A histidine on a helix of the target, uridine kinase, was the landmark of this binding site. Aromatic, aliphatic and acidic side chains of a 72-residue minibinder all met there in the starting design. The structures and binding effects described here were computed, and none was measured.

Target sequence: MVVSLMQVMSRLRAIPRNRSTLIVGIDGPSASGKSSIALKLKELDNGVTIVQMDDFYRPSMERTIHHEEVGGNFDWKRLLEQVLAPLNRNETGRYQRYDWEADNLAEWHDVPAGGIVIVEGCFSVRNELMSFYDARFWVHSPTQVCLERVIQREKNGAGNRQAWENQYRPEEEKYINVQRPHRNADIVIDGTGKIGDLSHYEVNVIRADDGWFYF

Starting binder sequence: MSDDYSPEDRAAAEALVAEFEARYRRARRRGRLGEREREELASIAYDAIFLAMDIGEQDEAWERMYGRLFER

Predicted complex (target, then binder):
């Protein structure tokens, strides 16, 4: 079902909550189309702040002790402490960005309370974080589409196909199998772009909870 | 960890696949898929893919149904 992202924004703003900030999780596999959708939502509302899960990757020397945890290379506790918990208390979030080139934590970013905060990235709506979101999206693309995008990013000087095939994708598949985050999403979105024109703020919704869209 | 559907999800998945195949075959006998027919078949395929995600078969479901809608 093709819907307008303006309808999505209208529905998000209507969600009852006891805090000033609307908190949205956009989850899905790497290269599924999550970032493009998040950016389009931001174009529709100047109060949107995007927080990327990639900013919460762990420095390499810290990863070994978390290898048994599903998605353990992402410091979801730091996301919770620095962003989600402050916003839940109507306080400005403040987080350190993980710098992939330096392999270390870097500068601090403010996340203003009172607007819309989108946490975008795989593992963002993991079971441990679900209750902090007012809405949860899953953006899905089949493995072959994600692979084609990873290859194209690598040709453009971004990304790493070997790391994706041998590390990132297997960990994401384990996450999907263990926690089934797509079942906990209010909306599942087709990230392939084959139906609906994202340049015109249209997305193909695969599944939505009852009452999200009136037809 | 289950690599199979619940009984209810199995029945739903089988019904969606059967509906897709029946409609797809009828449309192909008449010629190329129209835009409306493609959207209706895509909706059926999406429901099946969503169920297949529970058992790790979403790529197979995509290839067998959704992917076929954009061939040619």

On the binder's second helix, F50, M53 and D54 gathered around that histidine, H182, while Y46 reached the target's strands. The binder's third helix ran past target residues H140, P142 and T143 to the loop holding T192, K194 and I195. Each variant below made one replacement in the parent, meaning the best design up to that point, and was compared with it.

## Variant 1: D54W

In mutant D54W, predicted target binding was sharply diminished. On the second helix, D54 had formed a hydrogen bond with target H182 and a salt bridge with R183. Tryptophan offered bulk in place of negative charge, and the binder could no longer be placed reliably. Loss of the polar pairing was a likely cause, and D54 stayed.

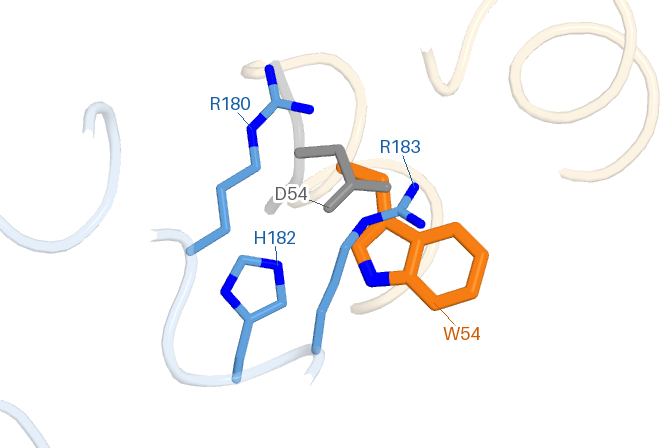
D54W overlaid on the parent's pose near target R180, H182 and R183, with the old side chain in gray, the new one in orange and target residues in blue. Here and below, any dashes link polar atoms that lie close in one sampled model; a bond that most other predictions lack is treated as absent in the text.

## Variant 2: F50E

The F50E mutation compromised predicted affinity for the target. One helical turn from D54, the F50 ring had rested against target H182, V188 and R207. Glutamate might have seemed a good partner for the arginine, but no dependable pose emerged. A charge beside the nonpolar V188 probably made a poor substitute for a flat ring, and the parent kept F50.

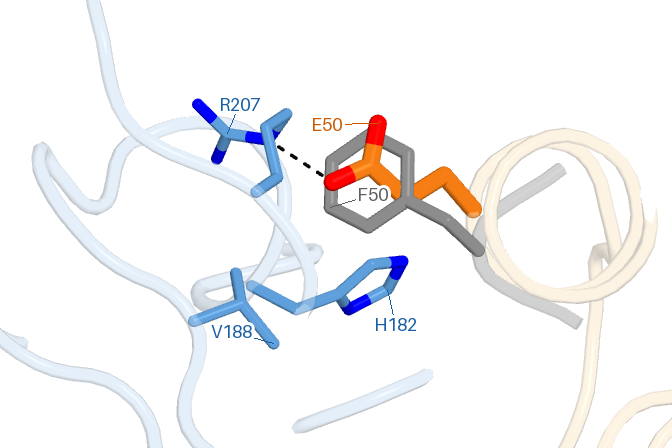
F50E with target H182, V188 and R207.

## Variant 3: Y46N

Introducing Y46N gave an improvement in predicted binding. The tyrosine had hydrogen-bonded to target D190 and N204 and leaned on I206, whereas asparagine kept only the I206 contact. Elsewhere, binder M53 gained contact with target V188, and binder Y66 lost its hydrogen bond to D190.

The design thus improved while giving up hydrogen bonds, perhaps because a smaller polar side chain let the second helix settle more comfortably. Y46N was carried forward.

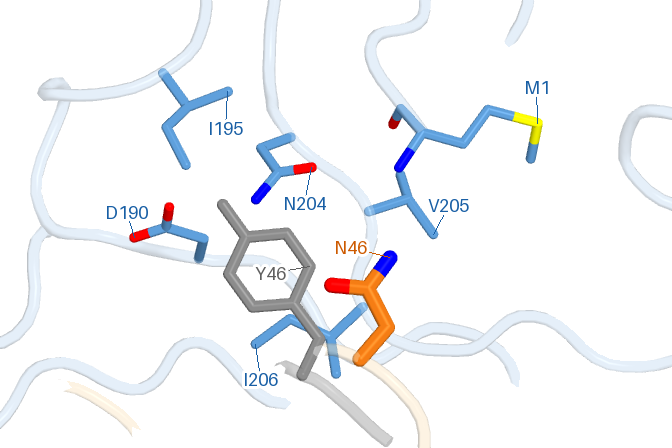
Y46N among target M1, D190, I195, N204, V205 and I206.

## Variant 4: M53G

The binder with M53G was predicted to be a far weaker hit than the parent. From the second helix, M53 had nestled among target H140, H182 and V188. With glycine there, the binding arrangement became uncertain. Removing the side chain probably left a cavity, and glycine's flexibility may also have loosened the helix. M53 was retained.

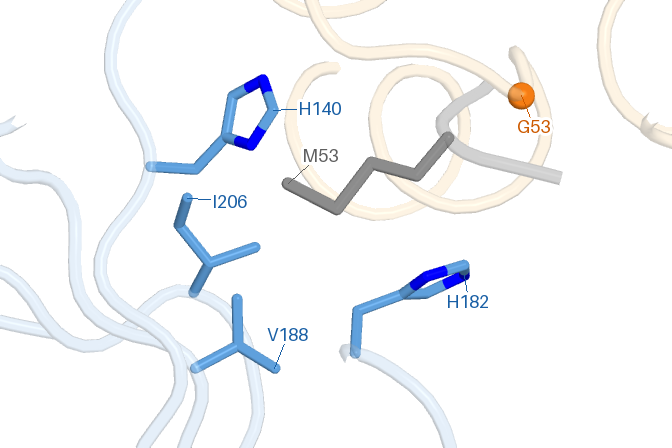
M53G superimposed on the parent's pose, with target H140, H182, V188 and I206.

## Variant 5: D4E

Our model estimated that D4E left binding essentially unchanged. D4, in a loop near the binder's N-terminus, had made a backbone hydrogen bond to target R180, while E4 only grazed that residue. The replacement conserved the charge, and the lost bond apparently mattered little. With no clear gain, the parent stood.

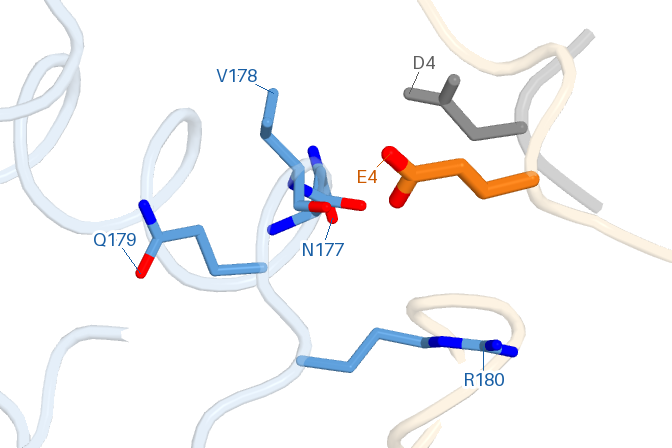
D4E beside target N177, V178, Q179 and R180.

## Variant 6: L51E

Mutant L51E showed greatly diminished target binding in the prediction. L51, on the second helix, had made no consistent contact with the target, and the variant yielded no trustworthy pose, so contacts did not explain the result. Leucine may have supported the binder's own fold in a way that a charged residue could not. The replacement was dropped.

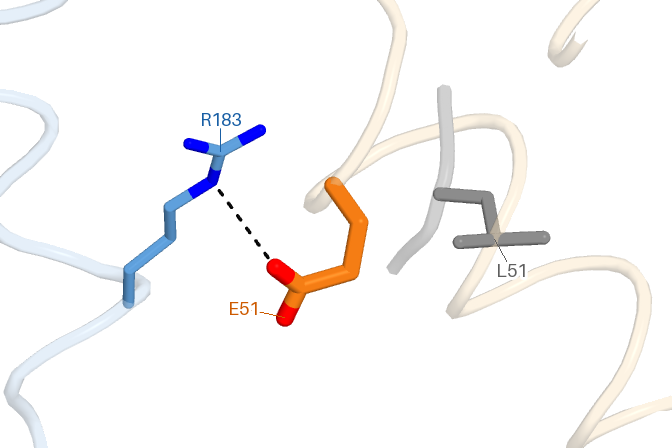
L51E shown with target R183.

## Variant 7: E39R

The E39R mutation boosted computed affinity for the target. E39, early in the second helix, had lacked a steady partner. Arginine reached target V2 and formed a salt bridge with target E202, so reversing the charge plausibly suited this acidic neighbor. Binder A42 also gained contact with target I195, and binder N46 acquired a hydrogen bond to N204. The parent now carried E39R/Y46N.

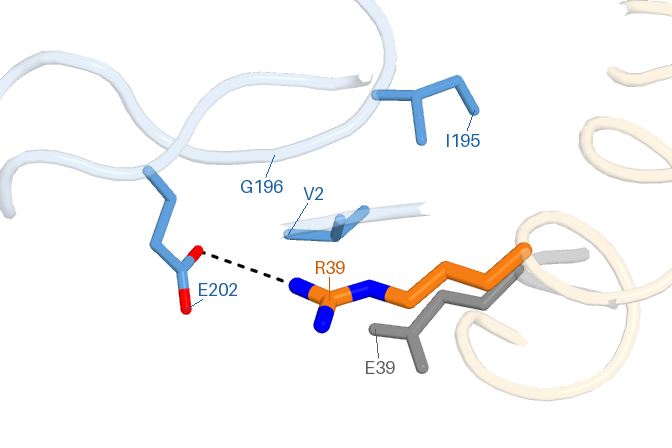
E39R, with the previous binder overlaid on the new pose, near target V2, I195, G196 and E202.

## Variant 8: D54P

Introducing D54P brought a steep decline in modelled binding. In this parent, D54 had made a backbone hydrogen bond to target R180 as well as its links to H182 and R183. The proline variant had no convincing placement on the target. Proline can distort a helix, but like tryptophan it also removed the carboxylate, the simplest explanation for both results. D54 stayed again.

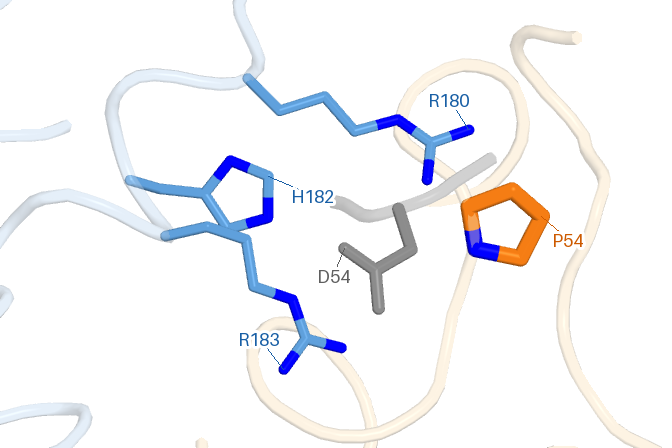
D54P placed on the parent's pose beside target R180, H182 and R183.

## Variant 9: F70W

The binder with F70W was a weaker predicted hit than the parent. Near the end of the third helix, either ring lay against target K194 and I195. The differences appeared farther away, where binder R39 lost its salt bridge to E202 and binder A42 lost contact with I195. The larger ring may have nudged the binder without finding a new partner. F70 was kept.

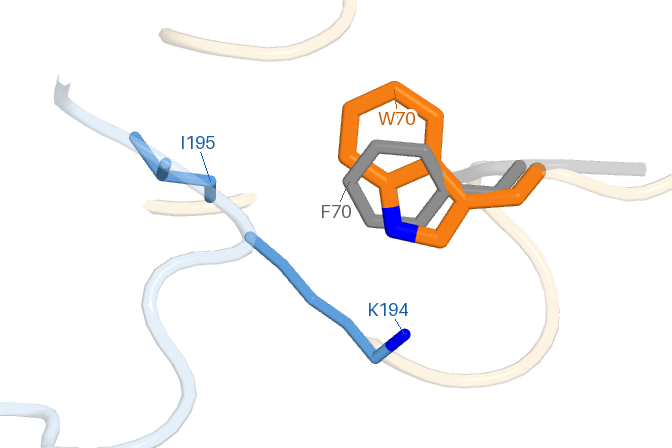
F70W against target K194 and I195.

## Variant 10: M53R

Our model estimated that M53R greatly diminished binding. Methionine's fit among target H140, H182 and V188 gave way to an unresolved binding arrangement. Arginine is also long and flexible, but its charged tip is costly to withdraw from water, and it probably found no compensation here. The parent was unchanged.

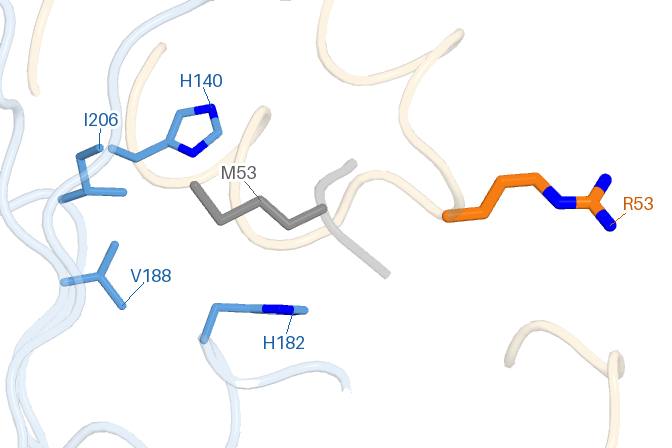
M53R overlaid on the parent's pose, with target H140, H182, V188 and I206.

## Variant 11: M53W

In mutant M53W, expected target binding was severely diminished. Tryptophan was hydrophobic enough for the space by target H140, H182 and V188, yet it produced no reliable pose, perhaps because its rigid rings did not fit. Together with glycine and arginine, it suggested that this spot needed filling by something uncharged and of moderate size. Methionine remained.

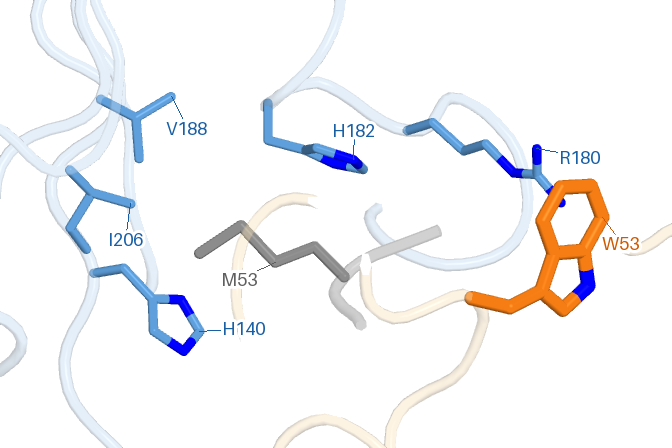
M53W set onto the parent's pose among target H140, R180, H182, V188 and I206.

## Variant 12: N46L

The N46L mutation badly compromised predicted affinity for the target. By now, N46 was hydrogen-bonding to target N204 and the backbone of V205 while touching I206. Leucine merely brushed R207, and the binder shifted. Binder F50 traded target R207 for H140, binder I55 met E173, and the binder lost both R39's salt bridge and A42's contact with I195.

Leucine resembles asparagine in size, but its side chain cannot form hydrogen bonds. This suggested that position 46 benefited from being polar as well as compact, and N46 was retained.

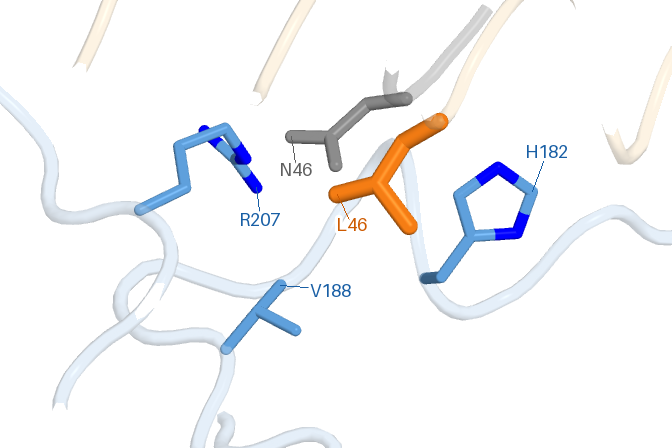
N46L, with the previous binder superimposed on the new pose, near target H182, V188 and R207.

## Variant 13: W62T

Introducing W62T produced an improvement in computed binding. On the third helix, W62 had spread across target P142, D190, T192 and I206. Threonine kept only P142 from that set but added a hydrogen bond to H140. Binder I49, E63 and Y66 gained contacts with target I206, P142 and D190, respectively, so the smaller residue may have let its neighbors approach.

Meanwhile, binder R39 lost its contacts with V2 and E202, and binder A42 left I195. Even so, E39R/Y46N/W62T became the parent.

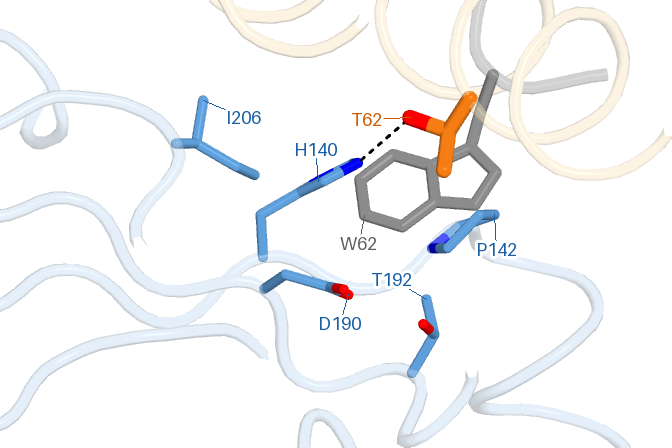
W62T with target H140, P142, D190, T192 and I206.

## Variant 14: F50W

The binder with F50W was predicted to be a hit comparable to the parent. Tryptophan lay against target H182, V188 and R207, just as phenylalanine had. This surface apparently accepted a larger aromatic side chain without rewarding it, so F50 stayed.

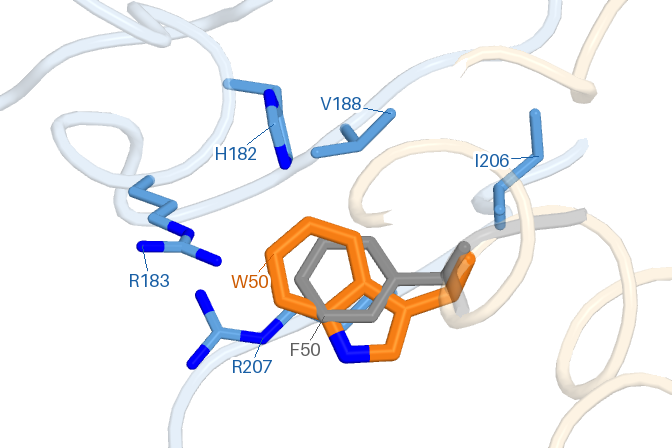
F50W near target H182, R183, V188, I206 and R207.

## Variant 15: Y66W

Our model estimated that Y66W diminished binding by a wide margin. On the third helix, Y66 had contacted target D190 and I195 and hydrogen-bonded to N204. Tryptophan kept the packing and extended it to T192 and I206, but lost the hydrogen bond. Binder I49 also parted from I206, and binder E63 from P142. The missing hydroxyl, the extra bulk or both could have been responsible. The parent kept Y66.

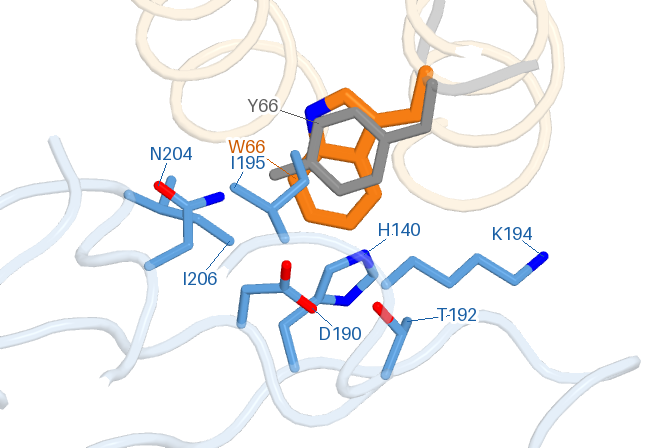
Y66W among target H140, D190, T192, K194, I195, N204 and I206.

## Variant 16: T62Y

Mutant T62Y had diminished target binding in the model. Threonine had touched target P142 and hydrogen-bonded to H140. Tyrosine contacted P142 and T192 and hydrogen-bonded to D190 and the H140 backbone. However, binder I49 and E63 lost the contacts they had gained with W62T, supporting the idea that a large ring here held neighboring residues away. T62 was retained.

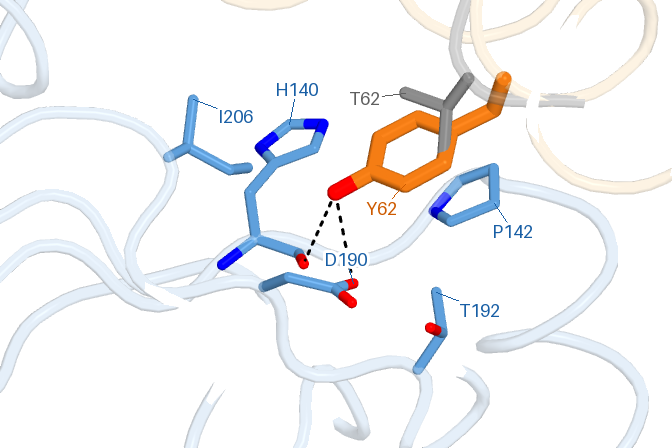
T62Y beside target H140, P142, D190, T192 and I206.

## Variant 17: F70V

The F70V mutation spared predicted affinity for the target. Valine still touched target K194 but no longer reached I195. Alongside F70W, this suggested that the end of the third helix tolerated a smaller hydrophobic residue more readily than a larger one. Valine offered no clear advantage and was not adopted.

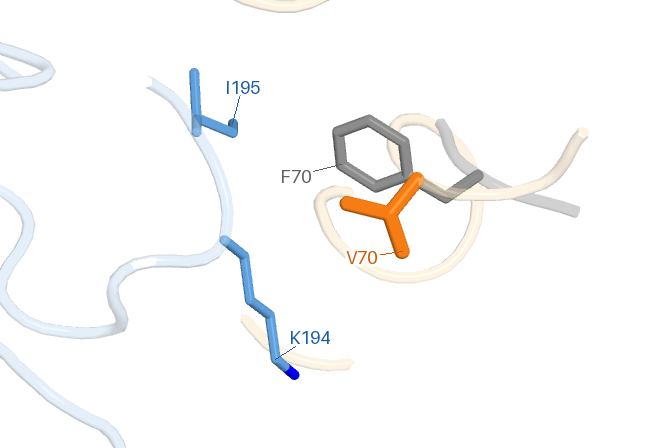
F70V with target K194 and I195.

## Variant 18: F50M

Introducing F50M led to a large decline in predicted binding. Methionine maintained contact with target V188 and R207 and added I206, but lost H182. Since tryptophan had been tolerated and glutamate had not, the position probably needed an aromatic ring against the histidine, beyond simple hydrophobicity. F50 remained.

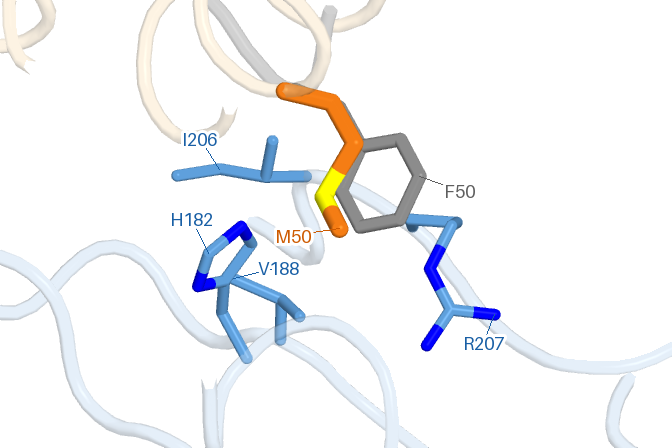
F50M near target H182, V188, I206 and R207.

## The resulting design

The best design overall was E39R/Y46N/W62T. It was predicted to bind far better than the starting binder, and its interface was modelled with confidence.

Final binder sequence: MSDDYSPEDRAAAEALVAEFEARYRRARRRGRLGERERRELASIANDAIFLAMDIGEQDEATERMYGRLFER

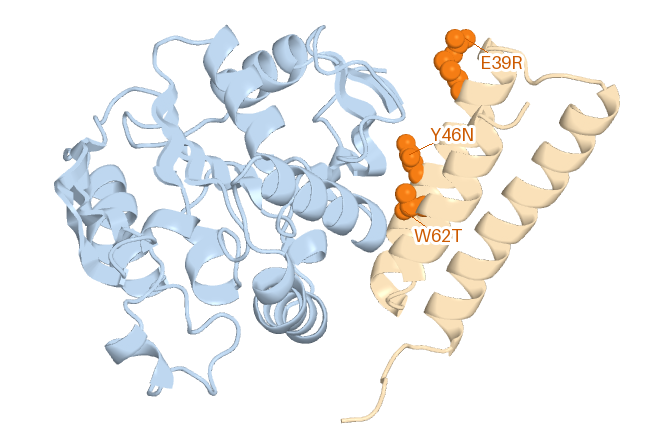
The final complex, with the target in pale blue, the binder in pale orange and the side chains of E39R/Y46N/W62T as orange spheres.

Around target H182, the predictions favored an aromatic ring at binder position 50, methionine at 53 to fit among H140, H182 and V188, and aspartate at 54 to pair with H182 and R183. Along the target's strands and loops, they favored compact polar residues: asparagine at 46 for N204 and the V205 backbone, and threonine at 62 for H140 and P142. Tyrosine at 66 combined packing with a hydrogen bond to N204. Position 70 accepted phenylalanine or valine, and position 4 either acidic residue. Arginine at 39 helped when introduced, although its salt bridge was absent from the final model.

The predictions disfavored removing the carboxylate at 54 or the ring at 50, emptying, charging or enlarging position 53, and placing leucine at 46 or glutamate at 51. They also weighed against large rings at 46 and 62 and tryptophan at 66 and 70, even where the bigger side chain touched more of the target.